Nanobody edits against the small subunit of assimilatory nitrite reductase

The target is the assimilatory nitrite reductase [NAD(P)H] small subunit from Bacillales.

Target sequence: MERTLSRVLIGNYSELPERLGKTVIIGDKEIAVFKLANGKIRAIENRCPHKGGVLAEGMVSGEHIFCPMHNWKINVNNGQAQAPDEGCVGTYQVEVKNNSVYVLV

Starting nanobody (VHH), numbered sequentially along the chain: QVQLVESGGSLVQPGGSLRLSCAASGRTSSLLAMGWFRQAPGKEREFVAAISLKGGLTNYADSAKGRFTLSRDNTKNTVYLQMNSLKPDDTAVYYCAAAPYYVEFVSSSLYKYWGQGTQVTVSS

Folding the sequences together gives this model.
């Protein structure tokens, strides 16, 4: 059976702090959500590919986050670890409508 | 469907302590978050604290940090709010809330199930 994506309301756009990650858990999915300094909202898997560090707790710089465990630099637009690190995390679509933020899961 | 039953609300003097509890029943297997909100007369309902039922992640409102502790027991369907150093400003009806997902945001609109509330009164 193919799953259809669900729009899950996670909060208001204006209430999300810039450059501070937030954890969202929906079913079996643990998701890190970020509002970047440029105002874009990004959502990625919350666990670092290396050792499972919590990415929502990592430092946000530009369009990257640094895993708090070993400072792996992850591009939040595509989920890719930056050299010299290897690996990736999944990404989730985000919709912002009428000051509401939704994650598609 | 899920039913939430709060208990523990009481009259207490300033500086005192109370422990609120919330028991969830019904189809609780899909719940991933439980938390507390409060509403004083004439004010909007405000977030107090929430816990993820998977992994035990907690989130507190600034007004609660350092004074209130949210925990759950071994059954995972009951959460407690230990409230210490109570102040008159803490007087409110406290509502338990639950949701099928955990969000580290403070909006009450994210919670699907609500209890009927328990009155906490801190009188001078």
């Amino acid at each position: 059976m193919e799953r259809t994506l669900s729009r899950v309301l996670i909060g208001n756009y204006s209430e999300l702090p810039e450059r501070l990650g937030k954890t969202v858990i929906i079913g079996d999915k643990e998701i890190a959500v970020f509002k970047l300094a440029n105002g874009k909202i990004r959502a990625i898997e919350n666990r670092c590919p290396h050792k499972g560090g919590v990415l929502a707790e990592g430092m946000v710089s530009g369009e990257h986050i640094f895993c708090p465990m070993h400072n792996w630099k992850i591009n939040v637009n595509n989920g890719q670890a930056q050299a010299p690190d290897e690996g990736c995390v999944g990404t989730y679509q985000v919709e912002v409508k009428n000051n509401s933020v939704y994650v598609l899961v | 469907q899920v039913q939430l039953v709060e208990s523990g609300g009481s009259l207490v003097q300033p500086g005192g302590s109370l422990r609120l509890s919330c028991a969830a029943s019904g189809r609780t297997s899909s719940l991933l978050a439980m938390g507390w909100f409060r509403q004083a007369p004439g004010k909007e309902r405000e977030f107090v604290a929430a816990i993820s039922l998977k992994g035990g992640l907690t989130n507190y409102a600034d007004s609660a940090k350092g004074r209130f502790t949210l925990s759950r027991d071994n059954t995972k369907n009951t959460v407690y709010l230990q409230m210490n150093s109570l102040k008159p400003d803490d007087t409110a009806v406290y509502y338990c809330a639950a949701a099928p997902y955990y969000v580290e945001f403070v909006s009450s609109s994210l919670y699907k199930y609500w209890g009927q509330g328990t009155q906490v009164t801190v009188s001078s």

All structures and effects described here are computed, and none rests on a binding measurement.

Round 1 introduces Ser52→Glu in the nanobody's CDR2 and Val103→Arg in CDR3, and the pair is predicted to weaken binding. Both edits put a charge where there was none. Neither the starting design nor the variant is placed reliably on the target, so no contact explains the loss. The starting design remains the parent.

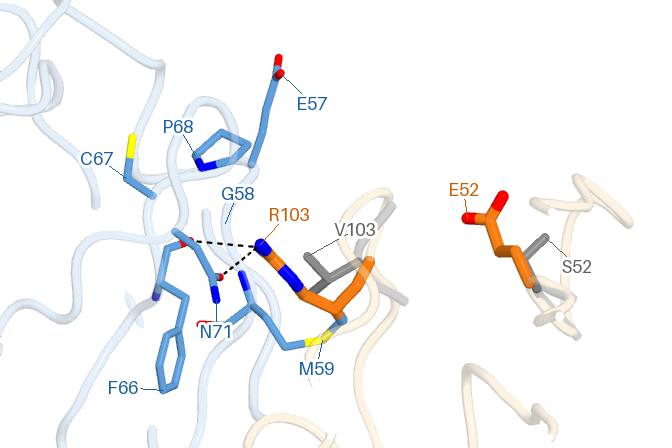
Val103→Arg and Ser52→Glu near target Glu57, Met59 and Phe66, with the old binder laid onto the new pose, old side chains in gray, new ones in orange and target residues in blue. In every panel, a dashed line is a polar contact in that particular model; the text goes by what most predictions agree on, which may be fewer bonds.

Round 2 combines Gly55→Thr in CDR2 with Phe105→Met and Ser107→Thr in CDR3, for a predicted gain. A defined binding mode now emerges. Thr55 rests against target Ile25, Met105 lies on target Ile10, Gly11 and Leu16, and Thr107 forms a hydrogen bond with target Glu15. A flexible methionine may fit this largely nonpolar patch better than a rigid ring, although the three edits cannot be credited separately. The variant becomes the parent.

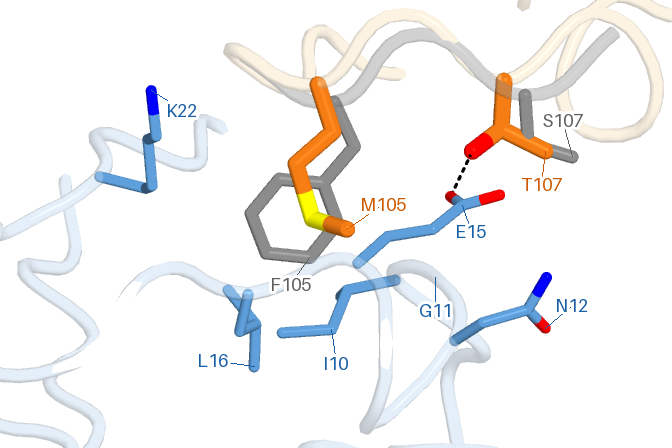
Phe105→Met and Ser107→Thr, shown with target Ile10, Gly11, Glu15 and Leu16.

In round 3, Leu32→His in CDR1, together with Glu104→Leu and Met105→Tyr in CDR3, is predicted to destabilize the complex strongly. In the parent, Leu32 touches target Ile26 and Gly27, while Glu104 lies along target Lys22 and Thr23 and makes two hydrogen bonds to the Thr23 backbone, one from its own backbone. Leucine cannot hydrogen bond through its side chain, and tyrosine puts a ring back at 105. Either could matter, but the variant has no dependable placement to examine and is dropped.

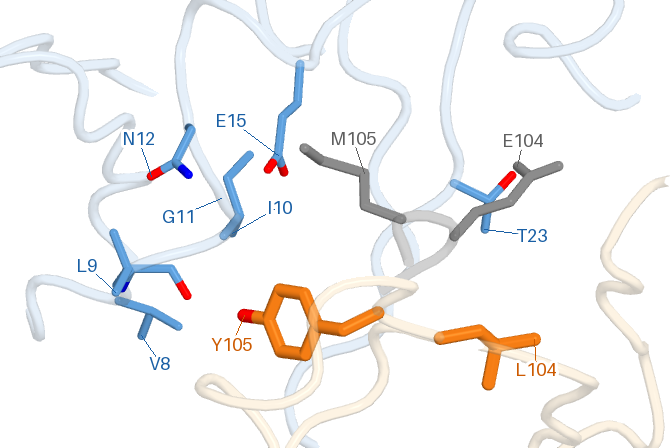
Met105→Tyr and Glu104→Leu laid onto the parent's pose, near target Ile10, Gly11, Glu15 and Thr23.

Round 4 makes three CDR3 edits, Tyr102→Met, Met105→Phe and Leu110→Ala, and the result is a large predicted loss. The parent's Tyr102 pairs backbone to backbone with target Ile25 and also leans on that residue, while Leu110 covers target Leu9 and Ile10. Alanine is probably too short to provide that cover. With three contact residues changed and the binding mode no longer defined, the cause stays open. The parent is kept.

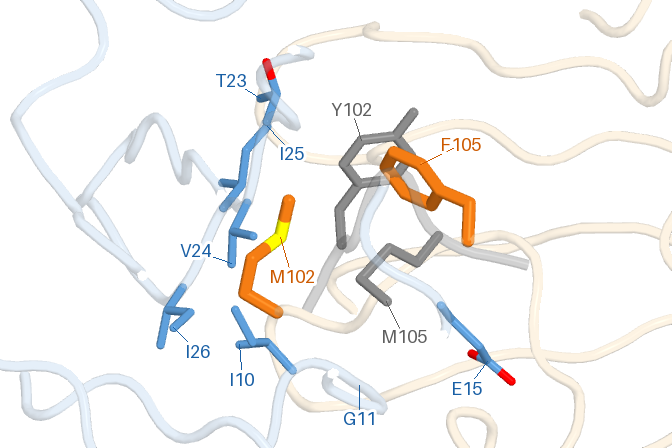
Met105→Phe and Tyr102→Met laid onto the parent's pose, beside target Ile10, Gly11, Val24 and Ile25.

Round 5 pairs Lys54→Arg in CDR2 with Met105→Thr and is predicted to weaken binding greatly. Lys54 hydrogen bonds to the backbone of target Gly27 in the parent. Arginine keeps the charge but changes the geometry, and threonine is shorter and more polar than the methionine that reaches target Ile10 and Leu16. The variant's position on the target is uncertain, and both edits are discarded.

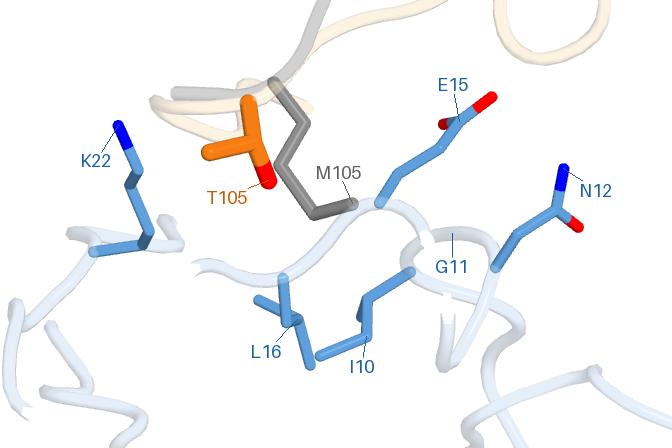
Met105→Thr laid onto the parent's pose, with target Ile10, Gly11 and Leu16.

Thr55→Gly and Tyr102→Asn, in round 6, bring a large predicted loss. Both original residues touch target Ile25, and no trustworthy complex is obtained without them. Removing one side chain and making the other small and polar plausibly leaves this hydrophobic strand residue poorly covered. The parent stands.

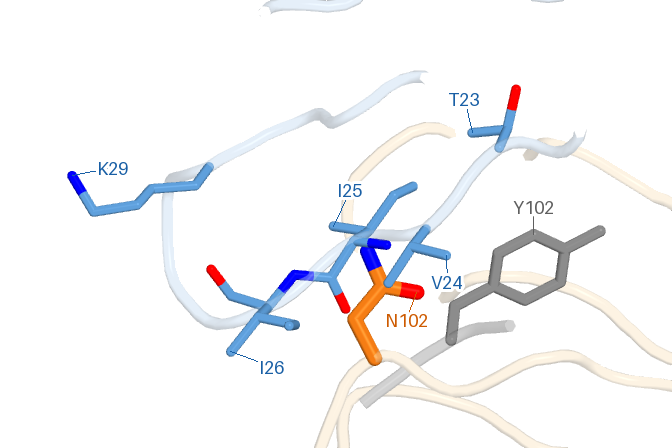
Tyr102→Asn laid onto the parent's pose, next to target Thr23, Val24, Ile25 and Ile26.

Round 7 makes the single edit Leu32→Gly, which is predicted to strengthen binding greatly. Glycine gives up the leucine's contacts with target Ile26 and Gly27 and makes no lasting ones of its own. Elsewhere in the binder, Lys54 trades its hydrogen bond to target Gly27 for contact with Ile25, and Tyr101 gains packing against target Leu9. One inference is that the leucine crowded the interface, and that removing it lets the other loops settle more closely. This design is the new parent.

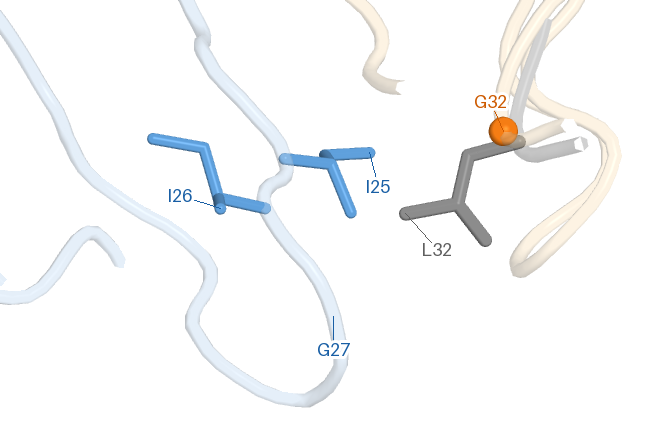
Leu32→Gly, shown with target Ile25, Ile26 and Gly27.

In round 8, Tyr102→Val alone is predicted to destabilize the complex severely, and the binder loses its defined placement. Valine could in principle keep the backbone hydrogen bond to target Ile25, so the result suggests that the tyrosine side chain itself matters, perhaps as a broad surface against the isoleucine. Tyr102 is retained.

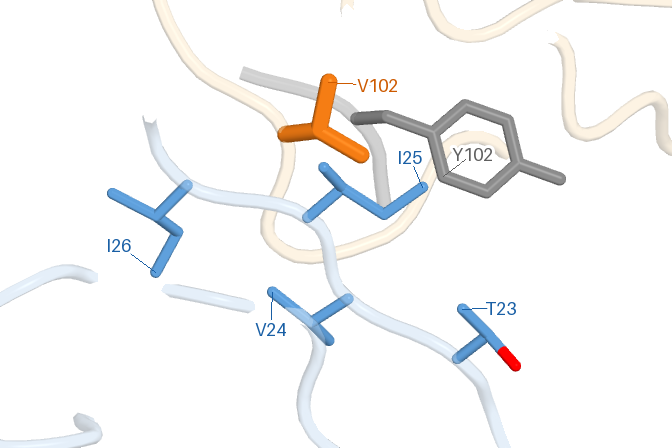
Tyr102→Val laid onto the parent's pose, along target Thr23 to Ile26.

Round 9 tests Val103→Gln, with a large predicted loss. The parent's valine sits against target Ile10 and Val24, two nonpolar strand residues, whereas the variant cannot be positioned with any certainty. A longer side chain ending in an amide is probably hard to bury there without hydrogen-bonding partners. The edit is not kept.

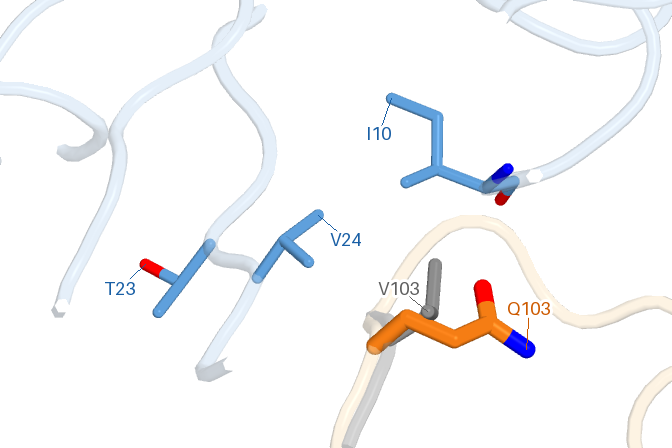
Val103→Gln, shown with target Ile10, Thr23 and Val24.

Round 10 joins Leu57→Ile in CDR2 to Glu104→Ile and is predicted to weaken binding sharply. Both parent residues contact target Thr23, and the variant yields no reliable complex. As in round 3, a nonpolar side chain at 104 cannot offer glutamate's polar contact, but here too another edit clouds the attribution. The parent is unchanged.

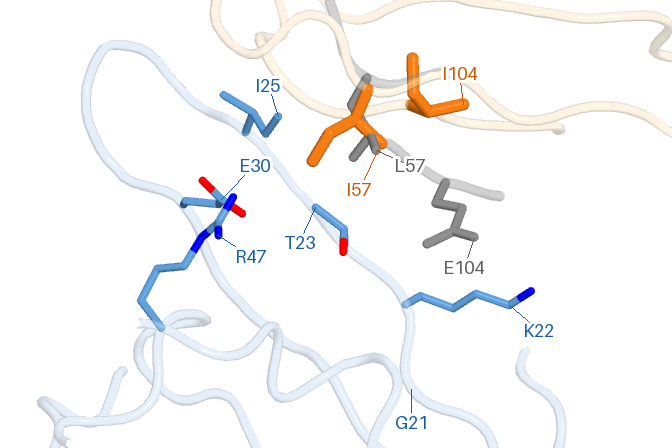
Glu104→Ile and Leu57→Ile laid onto the parent's pose, near target Lys22, Thr23 and Ile25.

For Tyr102→Leu, in round 11, the outcome is a large predicted loss. Leucine is larger than valine and should be a reasonable partner for target Ile25, yet the binding mode again becomes undefined. Hydrophobicity alone thus seems insufficient, and the shape of the ring may be what counts. The parent keeps its tyrosine.

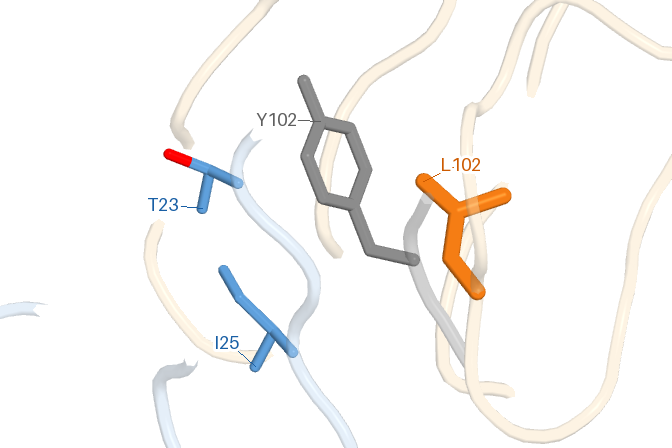
Tyr102→Leu laid onto the parent's pose, beside target Thr23 and Ile25.

Round 12 applies Leu57→Val and Tyr102→Ser, which together are predicted to destabilize the complex greatly. The edits shrink the side chains that meet target Thr23 and Ile25, respectively, and no convincing arrangement remains. Given the single edits at 102, the serine could account for this, so little is learned about the valine. Neither is carried forward.

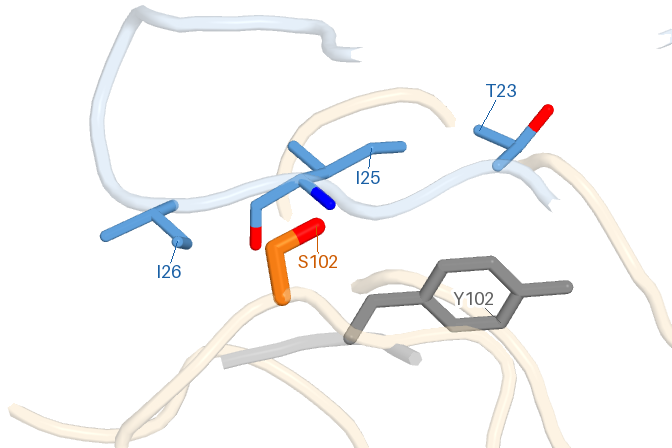
Tyr102→Ser laid onto the parent's pose, with target Thr23, Ile25 and Ile26.

Round 13 brings together Leu57→Ile, Met105→Phe and Leu110→Phe, at a large predicted loss. Ile57 only grazes target Thr23, Ile25 and Glu30, where leucine sat firmly on Thr23. At 105, methionine's contacts with target Gly11, Glu15 and Leu16 give way to phenylalanine's with Ile10, Gly11, Leu16 and Lys22. Phe110 covers target Leu9 and Ile10 just as leucine did. The rings find partners, so the contacts do not clearly explain a loss of this size. The variant is set aside.

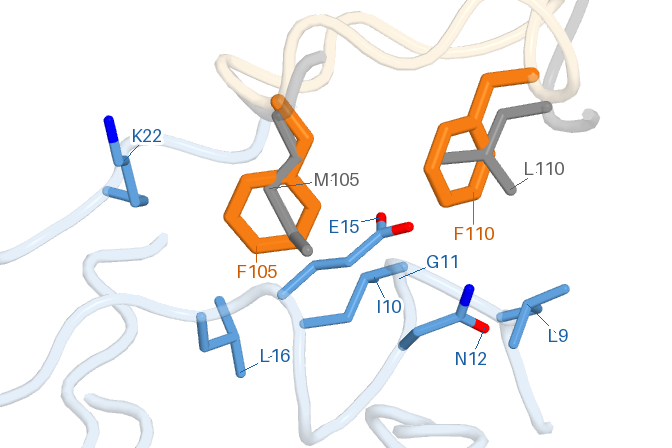
Met105→Phe and Leu110→Phe, shown with target Leu9, Ile10, Gly11, Leu16 and Lys22.

In round 14, Tyr102→Phe with Val103→Phe is predicted to weaken binding substantially. Phe102 preserves both the backbone bond and the packing with target Ile25, and Phe103 still meets target Ile10 and Val24. However, binder Lys54 loses Ile25, and Tyr101 loses both its packing and its hydrogen bond with target Leu9. The bulkier residue at 103 may push its neighbors away, though a role for the missing hydroxyl at 102 cannot be excluded. The parent is retained.

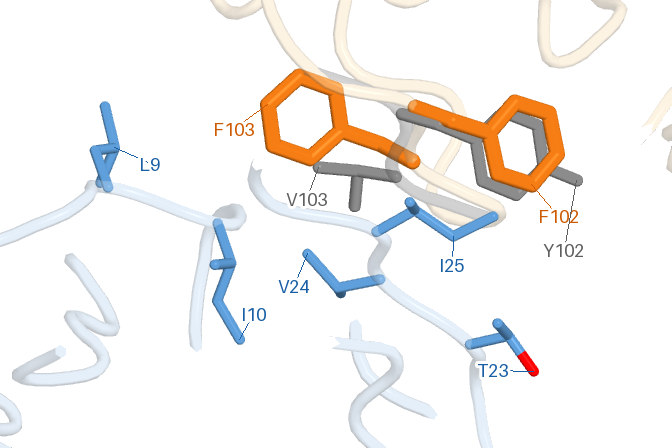
Val103→Phe and Tyr102→Phe, shown with target Leu9, Ile10, Val24 and Ile25.

Round 15 introduces Leu57→Arg and, in CDR3, Val106→Pro, and the pair is predicted to stabilize the complex. Binder Arg57 keeps the leucine's contact with target Thr23, adds a hydrogen bond to it and forms a salt bridge with target Glu57. Its long stem and charged tip suit a site that offers both packing and polar partners. Pro106 brushes target Glu15, where valine had no persistent contact, and may also stiffen the loop. The arginine offers the more visible explanation, but neither edit is tested alone. Both pass into the new parent.

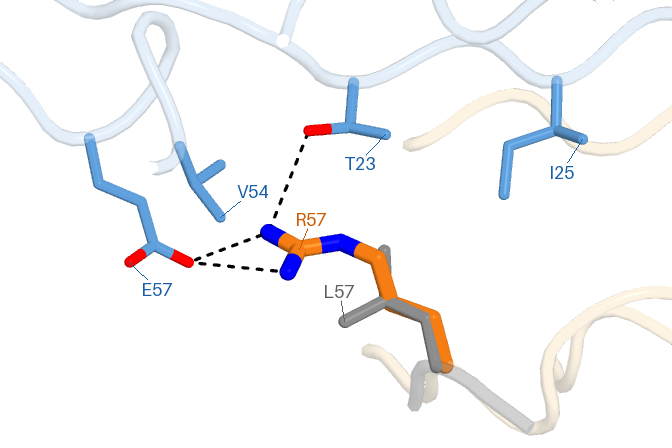
Leu57→Arg, shown with target Thr23, Ile25, Val54 and Glu57.

Round 16 combines Arg57→Lys with Tyr101→Leu in CDR3, giving a large predicted loss and an uncertain placement. Lysine keeps the charge but may not reach target Thr23 and Glu57 together as arginine does. The parent's Tyr101 spans target Val8, Leu9 and Ile26 and hydrogen bonds to the Leu9 backbone, a role the smaller leucine is unlikely to fill. Either edit could be responsible, and both are dropped.

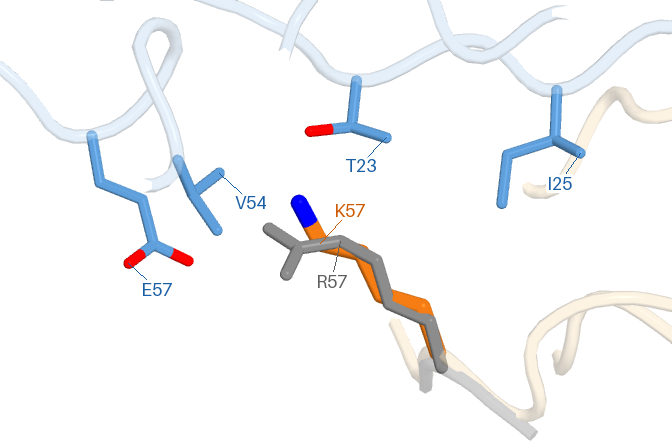
Arg57→Lys laid onto the parent's pose, near target Thr23, Ile25, Val54 and Glu57.

Arg57→Ile, Met105→Phe and Thr107→Ser, in round 17, are predicted to weaken binding. Ile57 loses the salt bridge and hydrogen bond and only skims target Ile25, Glu30 and Arg47. Phe105 exchanges methionine's packing on target Gly11, Glu15 and Leu16 for a backbone hydrogen bond to target Lys22, and Ser107 merely brushes the Glu15 to which threonine was bonded. Binder Val103 gains contact with Lys22, apparently too little to compensate. The parent stays.

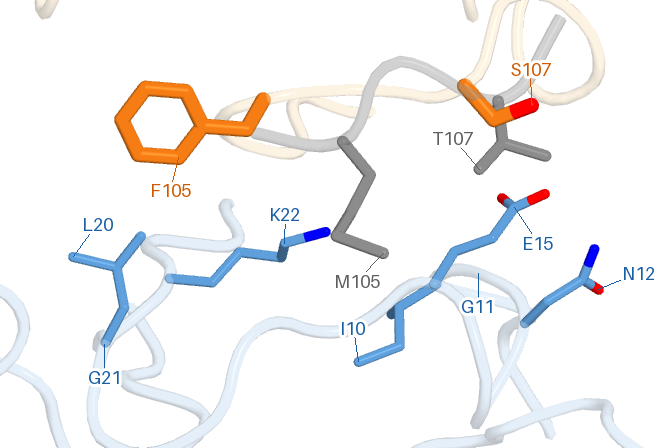
Met105→Phe and Thr107→Ser, shown with target Ile10, Gly11, Glu15 and Lys22.

Round 18 makes the single CDR3 edit Lys112→Asp, which is predicted to destabilize the complex strongly. Lys112 has no consistent target partner, so the contacts do not explain why the binding mode is lost. Reversing the charge might alter the loop's conformation or its longer-range electrostatics. The lysine is kept.

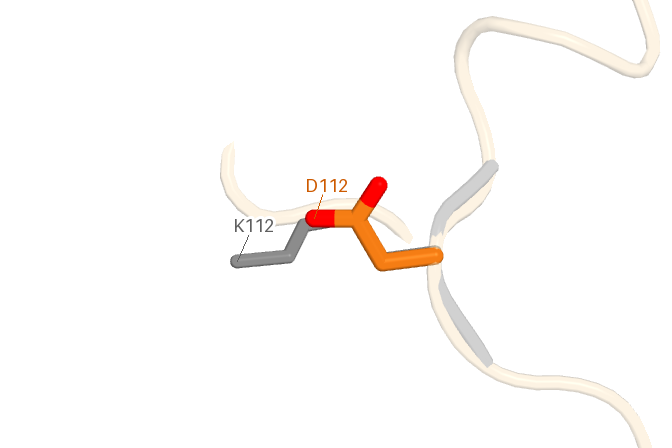
Lys112→Asp laid onto the parent's pose, with no target residue close enough to be drawn.

Round 19 pairs Tyr102→His with Ser109→Gln in CDR3, for a large predicted loss. The binder shifts on the target. His102 loses the backbone bond and packing with target Ile25, and Gln109 lacks even serine's light touch on target Leu9. Binder Glu104 and Thr107 also lose hydrogen bonds to the target's Thr23 backbone and Glu15, respectively. A smaller, more polar ring may fail to hold the loop in place, although the glutamine could contribute. The variant is not adopted.

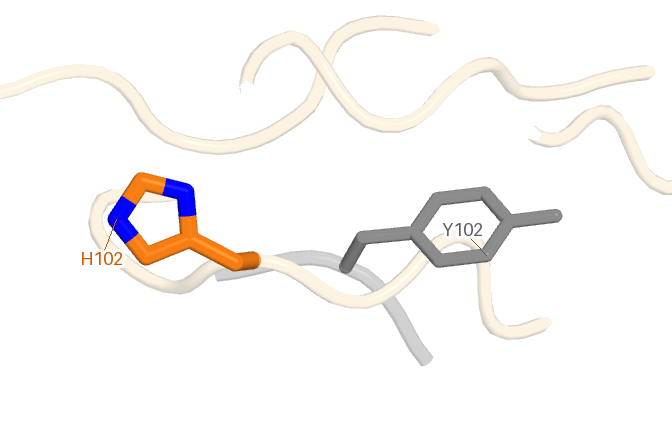
Tyr102→His with the old binder laid onto the new pose, where no target residue is close enough to be drawn.

The best design overall is that of round 15, carrying Leu32→Gly, Gly55→Thr, Leu57→Arg, Phe105→Met, Val106→Pro and Ser107→Thr. It is predicted to bind much more strongly than the starting nanobody, with a confidently modelled interface.

Final sequence: QVQLVESGGSLVQPGGSLRLSCAASGRTSSLGAMGWFRQAPGKEREFVAAISLKTGRTNYADSAKGRFTLSRDNTKNTVYLQMNSLKPDDTAVYYCAAAPYYVEMPTSSLYKYWGQGTQVTVSS

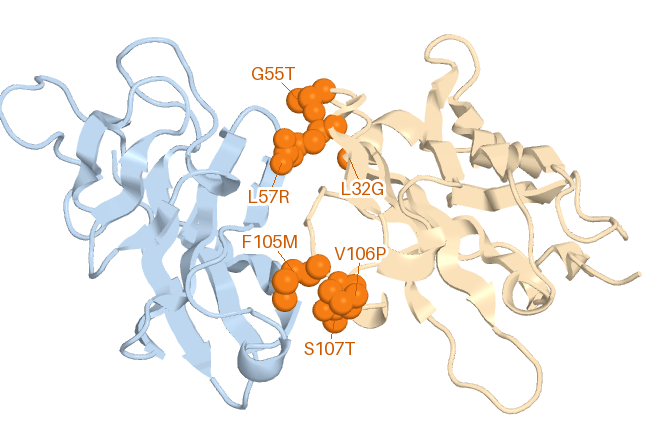
The whole final complex, with the target in pale blue, the binder in pale orange and the side chains that differ from the start as orange spheres.

For this target, the predictions favor a CDR3 that pairs with the target strand at Thr23 and Ile25, through the backbones of binder Glu104 and Tyr102, while covering the nonpolar residues around Leu9 and Ile10. Single edits support an aromatic tyrosine at 102 over aliphatic replacements, and a compact nonpolar valine over glutamine at 103, against target Ile10 and Val24. They also favor glycine over leucine at 32 and lysine over aspartate at 112, though neither position contacts the target steadily.

The remaining preferences rest on combined edits and are less certain. They are tyrosine at 101 across target Val8, Leu9 and Ile26, glutamate at 104, flexible methionine at 105 by target Gly11 and Leu16, threonine at 107 for target Glu15, and leucine at 110 over target Leu9 and Ile10. In CDR2, Lys54 and Thr55 help cover target Ile25, and arginine at 57 links target Thr23 and Glu57. The predictions argue against small or aliphatic residues at 102, polar or bulky ones at 103, purely nonpolar ones at 104, rings at 105 and an acidic residue at 112.